Q: The target is a DUF7344 domain-containing protein from Halobacteriales.

Target sequence: MLDTDAVFDVLAVRRRRYVLYALLEADGGLALADLAGLIAAAEASRPITAVAGACRRVAADLARTHLPALDREGLVEYDREREHASLADGHDRATSYLELASRYERPPTAATQGDTEPGR

Starting binder: MEKETLRSLLSDLKEFAARRGDDAVYRYAEDKEEALDRDEFDEREFAAYFVDQLSEYYLEKQREERRRRRQ

Predicted starting complex, target first:
């Protein structure tokens, strides 16, 4: 039986869900700054270019709180020195829950920044 | 989502509810299992409910942590 309490503990925090959404879209992980930009944009429903101040605050919060917590639970590998995060093997326990939650909330994806329309 | 995946998630939600004695969440999950069987399942409604339950769980854990720190 899966340890559903541990998964719920991690997924109860919205920013932790957003970290996992972003990393699921990225092959090989993301730099902290890029991860923070995607999350800040998703939280504001705005392009990354419009949320520069929020990006710095999100990055600080991720580095201090969420990435270490996700690393401790085996869902993320957080390299503090390199400022880089990637999925760890344990993330599989969360995938279906994240897919469900993403039907309601707006996950941070490259698609939110890629909506630039040429002319017209 | 695939029906089998949704059933697995509802089963997990029931287990979580049962371990906490949350009859309302448990009955919700049972009702949604029946809706799934009737092909009347609303994924967006379930997703919203699930996110709401995570939020309530988060707040309860915060309250417990505050009590523990004061002791």
């Amino acid at each position: 039986m899966l340890d559903t309490d541990a998964v719920f503990d991690v997924l109860a925090v919205r920013r932790r869900r957003y970290v996992l959404y972003a990393l699921l879209e990225a092959d090989g992980g993301l730099a902290l700054a890029d991860l923070a930009g995607l999350i800040a944009a998703a939280e504001a429903s705005r392009p990354i270019t419009a949320v520069a101040g929020a990006c710095r605050r999100v990055a600080a919060d991720l580095a201090r709180t969420h990435l270490p917590a996700l690393d401790r639970e085996g869902l993320v590998e957080y390299d503090r020195e390199r400022e880089h995060a990637s999925l760890a093997d344990g993330h599989d326990r969360a995938t279906s829950y994240l897919e469900l939650a993403s039907r309601y909330e707006r996950p941070p994806t490259a698609a939110t920044q890629g909506d630039t329309e040429p002319g017209r | 989502m695939e029906k089998e995946t949704l059933r697995s998630l509802l089963s997990d939600l029931k287990e979580f509810a049962a371990r906490r004695g949350d009859d309302a969440v448990y009955r919700y999950a049972e009702d949604k299992e029946e809706a799934l069987d009737r092909d009347e399942f609303d994924e967006r409604e379930f997703a919203a409910y699930f996110v709401d339950q995570l939020s309530e769980y988060y707040l309860e854990k915060q309250r417990e942590e505050r009590r523990r720190r004061r002791q």

A: All structures and binding effects here are computed estimates that experiments would need to confirm.

Q: How do the binder swaps Leu9→Ile and Tyr58→His alter recognition of the target?

A: Predicted recognition improves. Ile9, in the first helix, keeps leucine's contacts with target Ser96, Tyr97 and Leu100. His58, in the third helix, still lies against target Ala12 and Val13 but adds a hydrogen bond to Asp9, which may explain the gain. Both swaps enter the working design, the baseline for the next step.

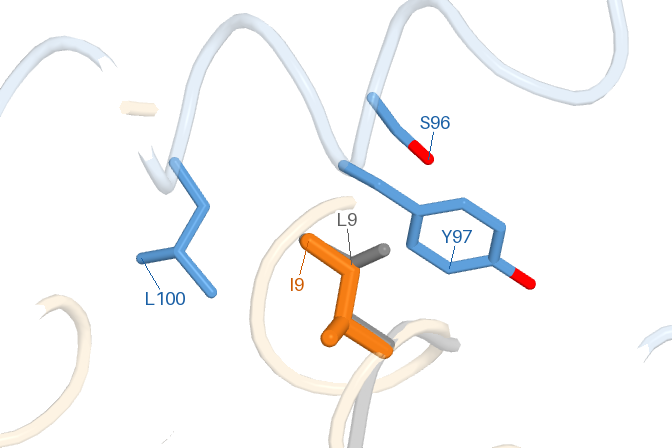
Leu9→Ile beside target Ser96, Tyr97 and Leu100, with the old side chain gray, the new one orange and target residues blue. Only one of the repeated predictions is pictured each time, with dashes for its possible hydrogen bonds; the discussion ignores those that don't recur across predictions.

Q: Do Glu43→Gln and Ala48→Met, both in the third helix, sacrifice binding strength?

A: No, predicted strength is about the same. The salt bridge to target Arg103 becomes a hydrogen bond, so a neutral polar partner may suffice. Met48 touches target Tyr104 as alanine does. The working design stays unchanged.

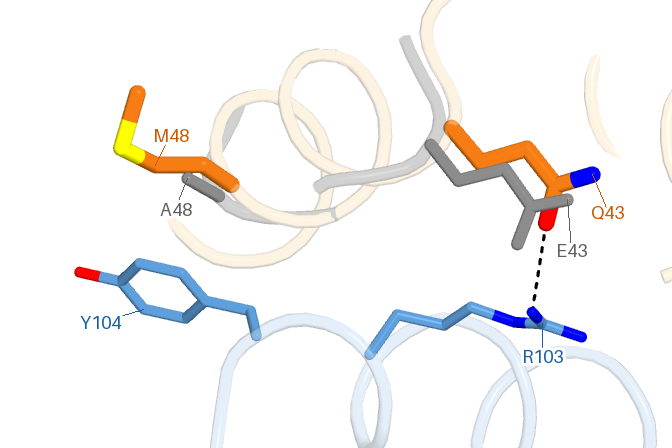
Glu43→Gln and Ala48→Met with target Arg103 and Tyr104.

Q: Would swapping in Met1→Tyr, Glu43→Phe and Ala48→Ser be an upgrade?

A: No, a large predicted downgrade, with no reliable binding arrangement. In the working design, Met1 rests on target Glu99 and Leu100 from a loop. Phenylalanine cannot replace Glu43's salt bridge, but any of the swaps could be responsible.

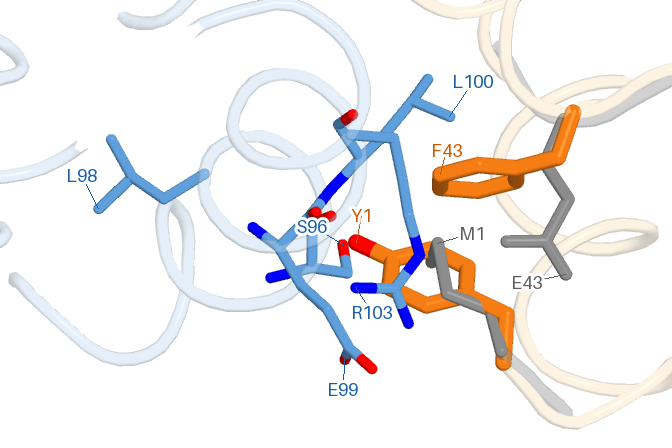
Met1→Tyr and Glu43→Phe overlaid on the earlier pose, near target Glu99, Leu100 and Arg103.

Q: Should Ala48→Tyr with Tyr57→Asn be considered a gain-of-binding variant?

A: No, it is predicted to lose binding. Tyr48 still meets target Tyr104, but Asn57, in the third helix, has no stable contact where tyrosine leans on target Asp9. Asparagine may simply be too short.

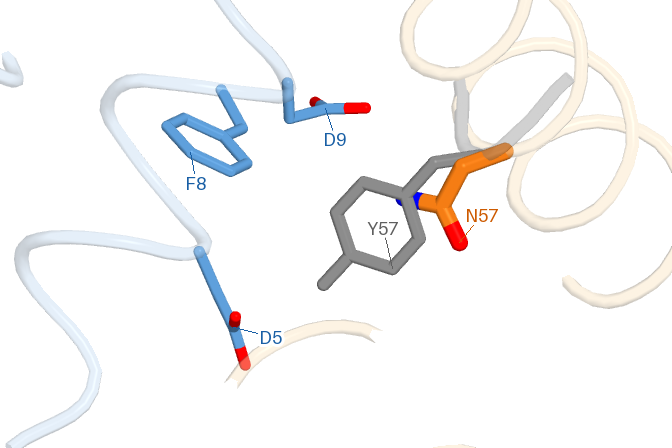
Tyr57→Asn near target Asp5, Phe8 and Asp9.

Q: Would Val51→Ser and His58→Phe help or hurt the interaction?

A: Hurt badly, by prediction, leaving the binder's placement uncertain. Serine removes the nonpolar surface that Val51 presents to target Ala101 and Tyr104, while phenylalanine cannot make His58's hydrogen bond to Asp9. Either loss could matter.

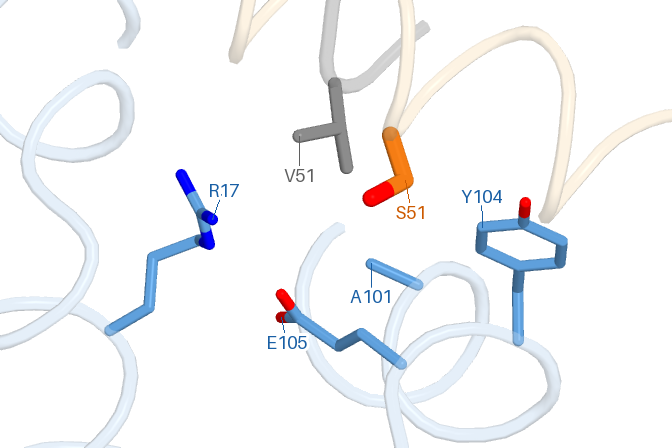
Val51→Ser among target Arg17, Ala101 and Tyr104.

Q: How do Arg19→Glu and Phe50→Leu change recognition?

A: Predicted recognition worsens sharply. Arg19, in the first helix, forms a salt bridge with target Asp5; glutamate brings a like charge and loses contact. Phe50, in the third helix, spans target Phe8, Tyr97 and Leu100, whereas the smaller leucine keeps only Tyr97. New contacts elsewhere apparently fail to compensate.

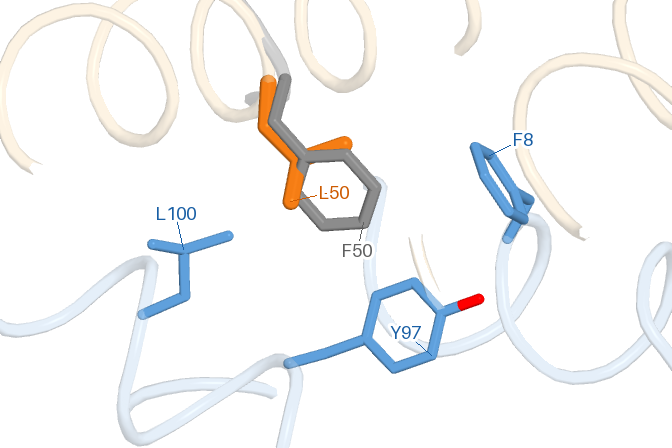
Phe50→Leu with target Phe8, Tyr97 and Leu100.

Q: Do Met1→Trp, Ile9→Val and Ala48→Ser cost binding strength?

A: Yes, predicted strength falls steeply, and no dependable complex emerges. Tryptophan may be too bulky beside target Glu99 and Leu100, and valine offers less surface to Tyr97 and Leu100. Ser48 also appears in the earlier variant with no reliable arrangement, so it remains a suspect.

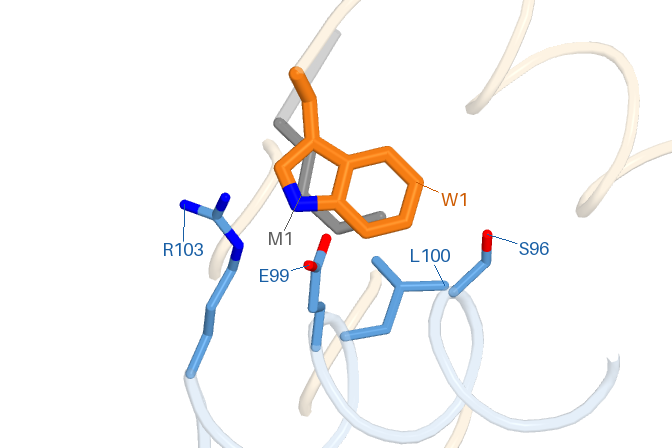
Met1→Trp near target Glu99, Leu100 and Arg103.

Q: Suppose someone swapped in Arg19→Lys and Tyr57→Asn. Would that be an upgrade?

A: No, a predicted downgrade. Lysine keeps the positive charge but pairs with target Asp3 instead of Asp5. Asn57 gives up tyrosine's contact with target Asp9 and only grazes Asp5. That swap is common to both Asn57 variants, so lysine may not be at fault.

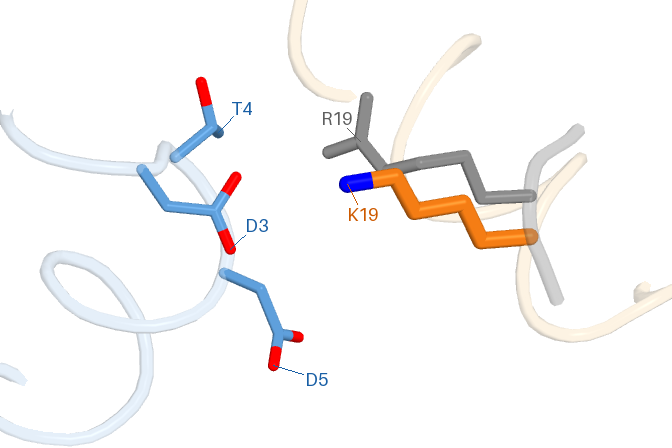
Arg19→Lys with target Asp3, Thr4 and Asp5.

Q: Do Asp12→Glu, Phe16→Tyr and Phe50→Leu make a gain-of-binding variant?

A: No, the predicted loss is large. In the first helix, Glu12 abandons aspartate's hydrogen bond to target Tyr97 and touches Thr4, while Tyr16 keeps target Phe8 and adds Asp5. Leu50 only brushes the residues that phenylalanine covers. Even conservative swaps seem able to loosen this patch.

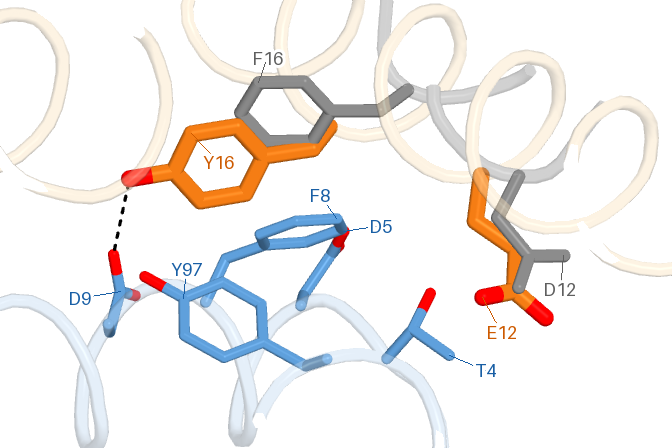
Asp12→Glu and Phe16→Tyr near target Thr4, Asp5, Phe8 and Tyr97.

Q: Would Arg19→Gln and Ala47→Phe help or hurt?

A: They are predicted to hurt greatly. Neutral Gln19 loses the salt bridge and scarcely reaches target Asp5. Ala47, in the third helix, nestles against target Leu100, Arg103 and Tyr104; phenylalanine loses Arg103. Binder Ile9 and Ala48 also lose contacts, suggesting that the ring wedges the surfaces apart.

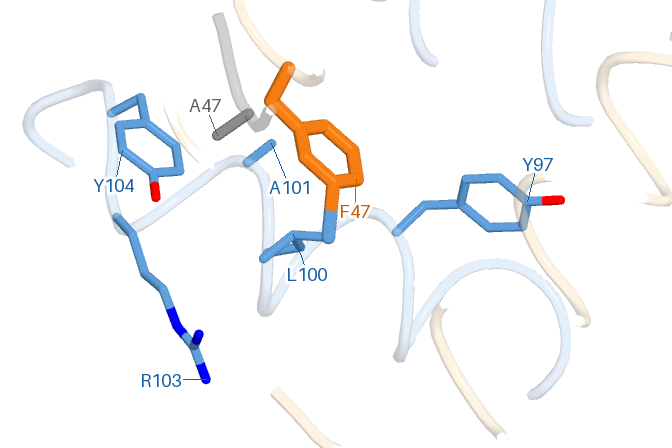
Ala47→Phe among target Leu100, Arg103 and Tyr104.

Q: What do Met1→Ile, Glu43→Leu and Leu54→Phe do to recognition?

A: Predicted recognition is far worse, with no trustworthy docking position. Leu43 cannot pair with target Arg103, and Phe54 may crowd the third helix's contact with target Phe8, Leu11 and Ala12, where leucine fits. Ile1's share is unknown.

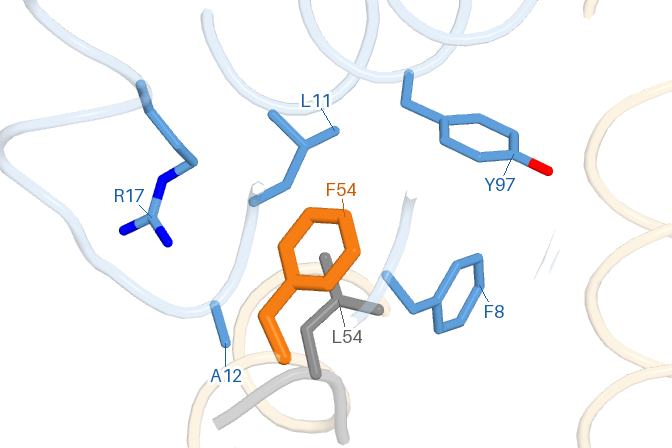
Leu54→Phe beside target Phe8, Leu11 and Ala12.

Q: Do Phe16→Gln and Phe50→Asp sacrifice strength?

A: Yes, heavily, in a prediction that cannot place the binder with confidence. Both original rings press on target Phe8. Polar replacements remove that hydrophobic cover, and burying aspartate's charge beside target Tyr97 and Leu100 would probably be costly.

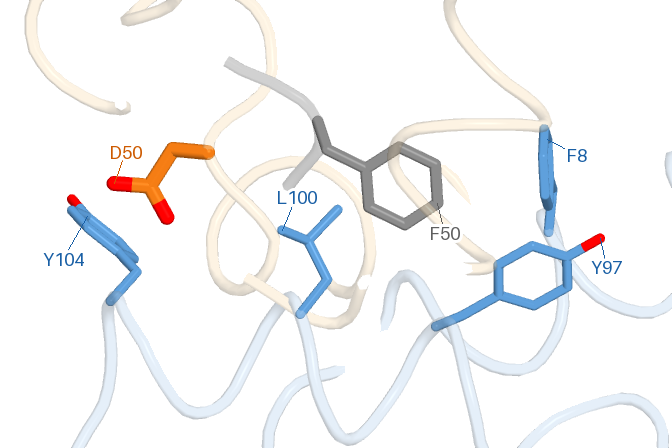
Phe50→Asp overlaid on the earlier pose, near target Phe8, Tyr97 and Leu100.

Q: Would Phe16→Tyr with Leu54→Tyr be an upgrade?

A: No, a major predicted downgrade. Tyr16 retains target Phe8, touches Asp5 and hydrogen-bonds to Asp9. However, Tyr54 makes no lasting contact where leucine meets target Phe8, Leu11 and Ala12, and binder Tyr57 leaves Asp9. The lost packing plausibly outweighs the new bond.

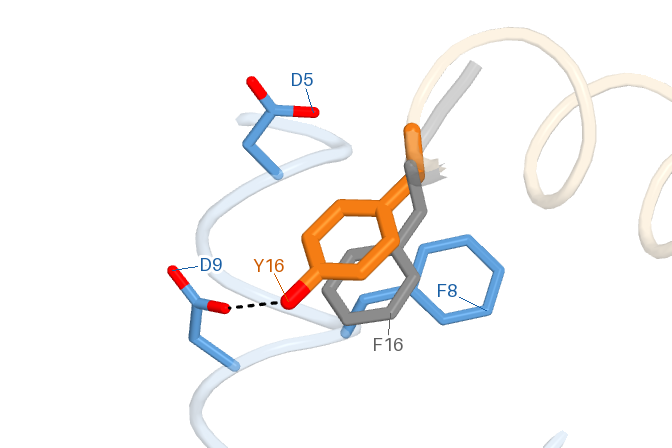
Phe16→Tyr with target Asp5, Phe8 and Asp9, the old binder overlaid on the new pose.

Q: Does Ala48→Arg with Val51→Met count as a gain-of-binding variant?

A: Yes, it is predicted to gain binding. Arg48 keeps the contact with target Tyr104, whose ring may suit arginine's long side chain and flat, charged tip. Met51 keeps target Ala101 and trades Tyr104 for Arg17. Their contributions cannot be separated, and both join the working design.

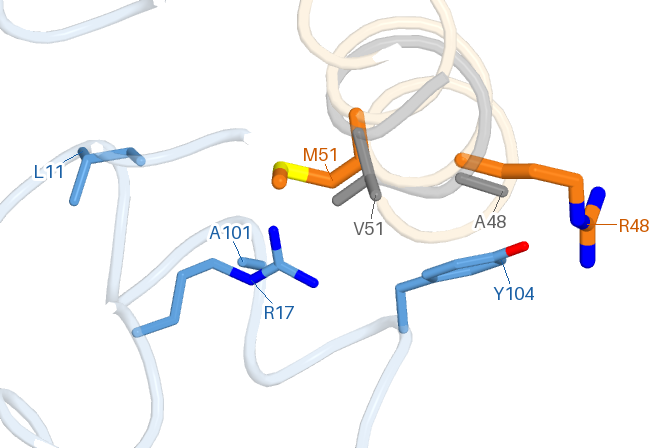
Val51→Met and Ala48→Arg with target Arg17, Ala101 and Tyr104.

Q: Would Glu43→Met and Phe50→Tyr help or hurt?

A: Hurt severely, according to the prediction, which finds no convincing bound arrangement. Methionine forfeits the salt bridge to target Arg103. Tyrosine's hydroxyl may fit poorly among target Phe8, Tyr97 and Leu100, where the plain ring sits.

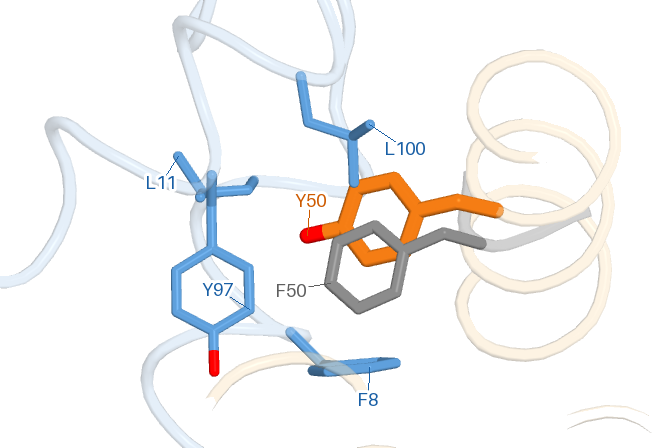
Phe50→Tyr among target Phe8, Leu11, Tyr97 and Leu100.

Q: How do Ile9→Arg and Arg19→His affect recognition?

A: Predicted recognition deteriorates greatly. Arg9 hydrogen-bonds to target Ser96 and keeps Tyr97 but loses Leu100, probably a poor exchange of hydrophobic packing for a polar contact. His19, shorter and usually neutral, hardly meets target Asp5. Binder His58 also loses its bond to Asp9.

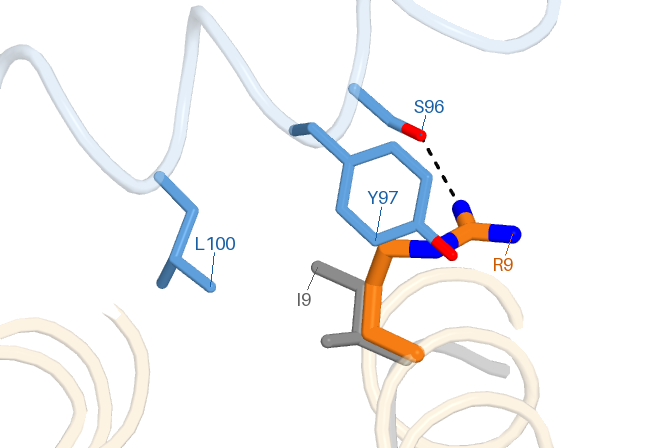
Ile9→Arg beside target Ser96, Tyr97 and Leu100.

Q: Do Ala47→Ser, Met51→Val and Leu54→Ile sacrifice strength?

A: No, predicted strength improves. Ser47 stays small and hydrogen-bonds to the target backbone at Leu100, Ala101 and Tyr104, a plausible source of the gain, though it is not isolated. The restored Val51 keeps target Ala101 but releases Arg17, and Ile54 preserves leucine's contacts. All three enter the working design.

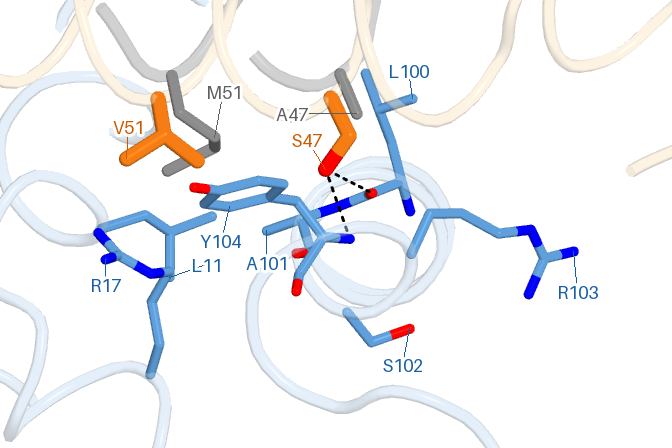
Ala47→Ser and Met51→Val near target Arg17, Leu100, Ala101 and Tyr104.

Q: Suppose Arg48→Phe and Tyr57→Asn were swapped in. An upgrade?

A: No, a predicted downgrade. Phe48 maintains contact with target Tyr104. Tyr57 now lies against target Asp5 and Asp9, while asparagine only skims Asp9. Every Asn57 variant does worse, which suggests the ring's reach matters.

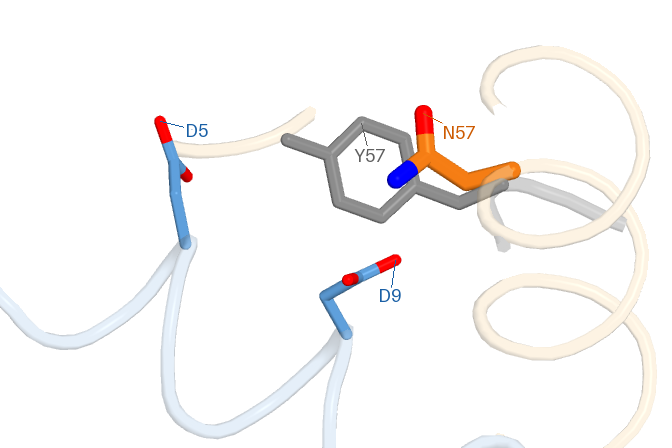
Tyr57→Asn with target Asp5 and Asp9.

Q: Should Ile9→Thr, Tyr57→Glu and Lys61→Arg be considered a gain-of-binding variant?

A: No, it is predicted to lose a great deal. The smaller, more polar Thr9 keeps target Tyr97 but loses Ser96 and Leu100. Glu57 falls out of contact, perhaps repelled by target Asp5 and Asp9. In the third helix, Arg61 fails to preserve lysine's salt bridge to Asp9, despite sharing its charge.

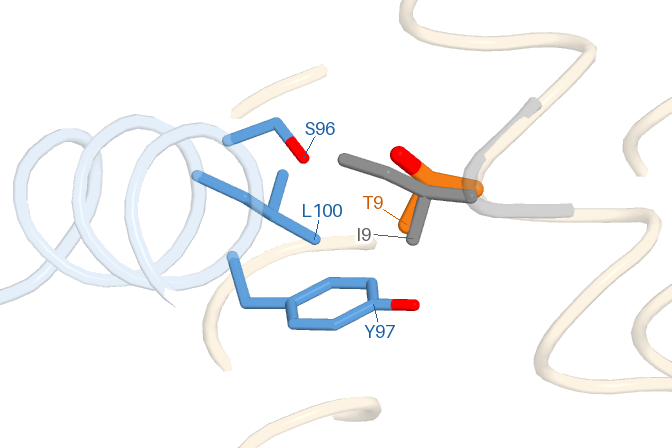
Ile9→Thr beside target Ser96, Tyr97 and Leu100.

Q: Which design comes out best overall?

A: The working design carrying Leu9→Ile, Ala47→Ser, Ala48→Arg, Leu54→Ile and Tyr58→His. Its predicted binding is far better than the starting binder's, and its interface is modelled with confidence.

Final binder: MEKETLRSILSDLKEFAARRGDDAVYRYAEDKEEALDRDEFDEREFSRYFVDQISEYHLEKQREERRRRRQ

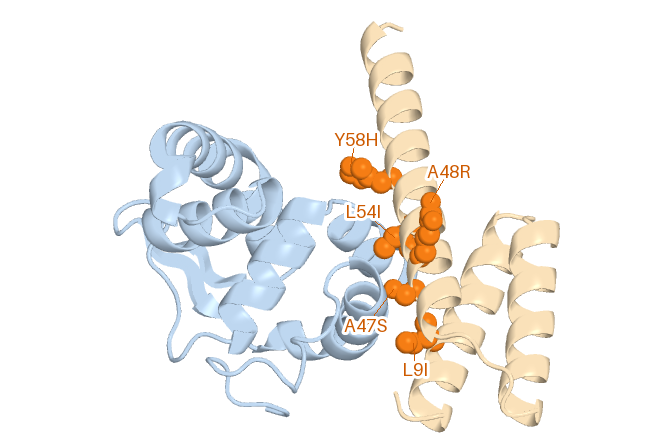
The final complex, with the target pale blue, the binder pale orange and side chains that differ from the start as orange spheres.

Q: What does this target want from a binder?

A: The predictions favor closely fitted hydrophobic side chains over target Phe8, Leu11, Ala12, Tyr97, Leu100 and Ala101. On the binder, that means phenylalanine at 16 and 50, isoleucine or leucine at 9 and 54, and valine or methionine at 51. Position 47 suits a small residue, especially a serine that can reach the target backbone. Position 48 meets target Tyr104 with varied side chains, arginine in the best design.

Around that core, they favor complementary polar partners: binder Arg19 for target Asp5, His58 and Lys61 for Asp9, Asp12 for Tyr97, and glutamate or glutamine at 43 for Arg103. Tyr57 supplies a ring against target Asp5 and Asp9.

They disfavor aromatic bulk at binder positions 47 and 54, smaller or more polar residues at 9 and 50, hydrophobic residues at 43, asparagine at 57, and acids facing the target's aspartates. Variants replacing Met1 also fare poorly. Because the swaps come in groups, each preference is an inference, best supported where it recurs across steps.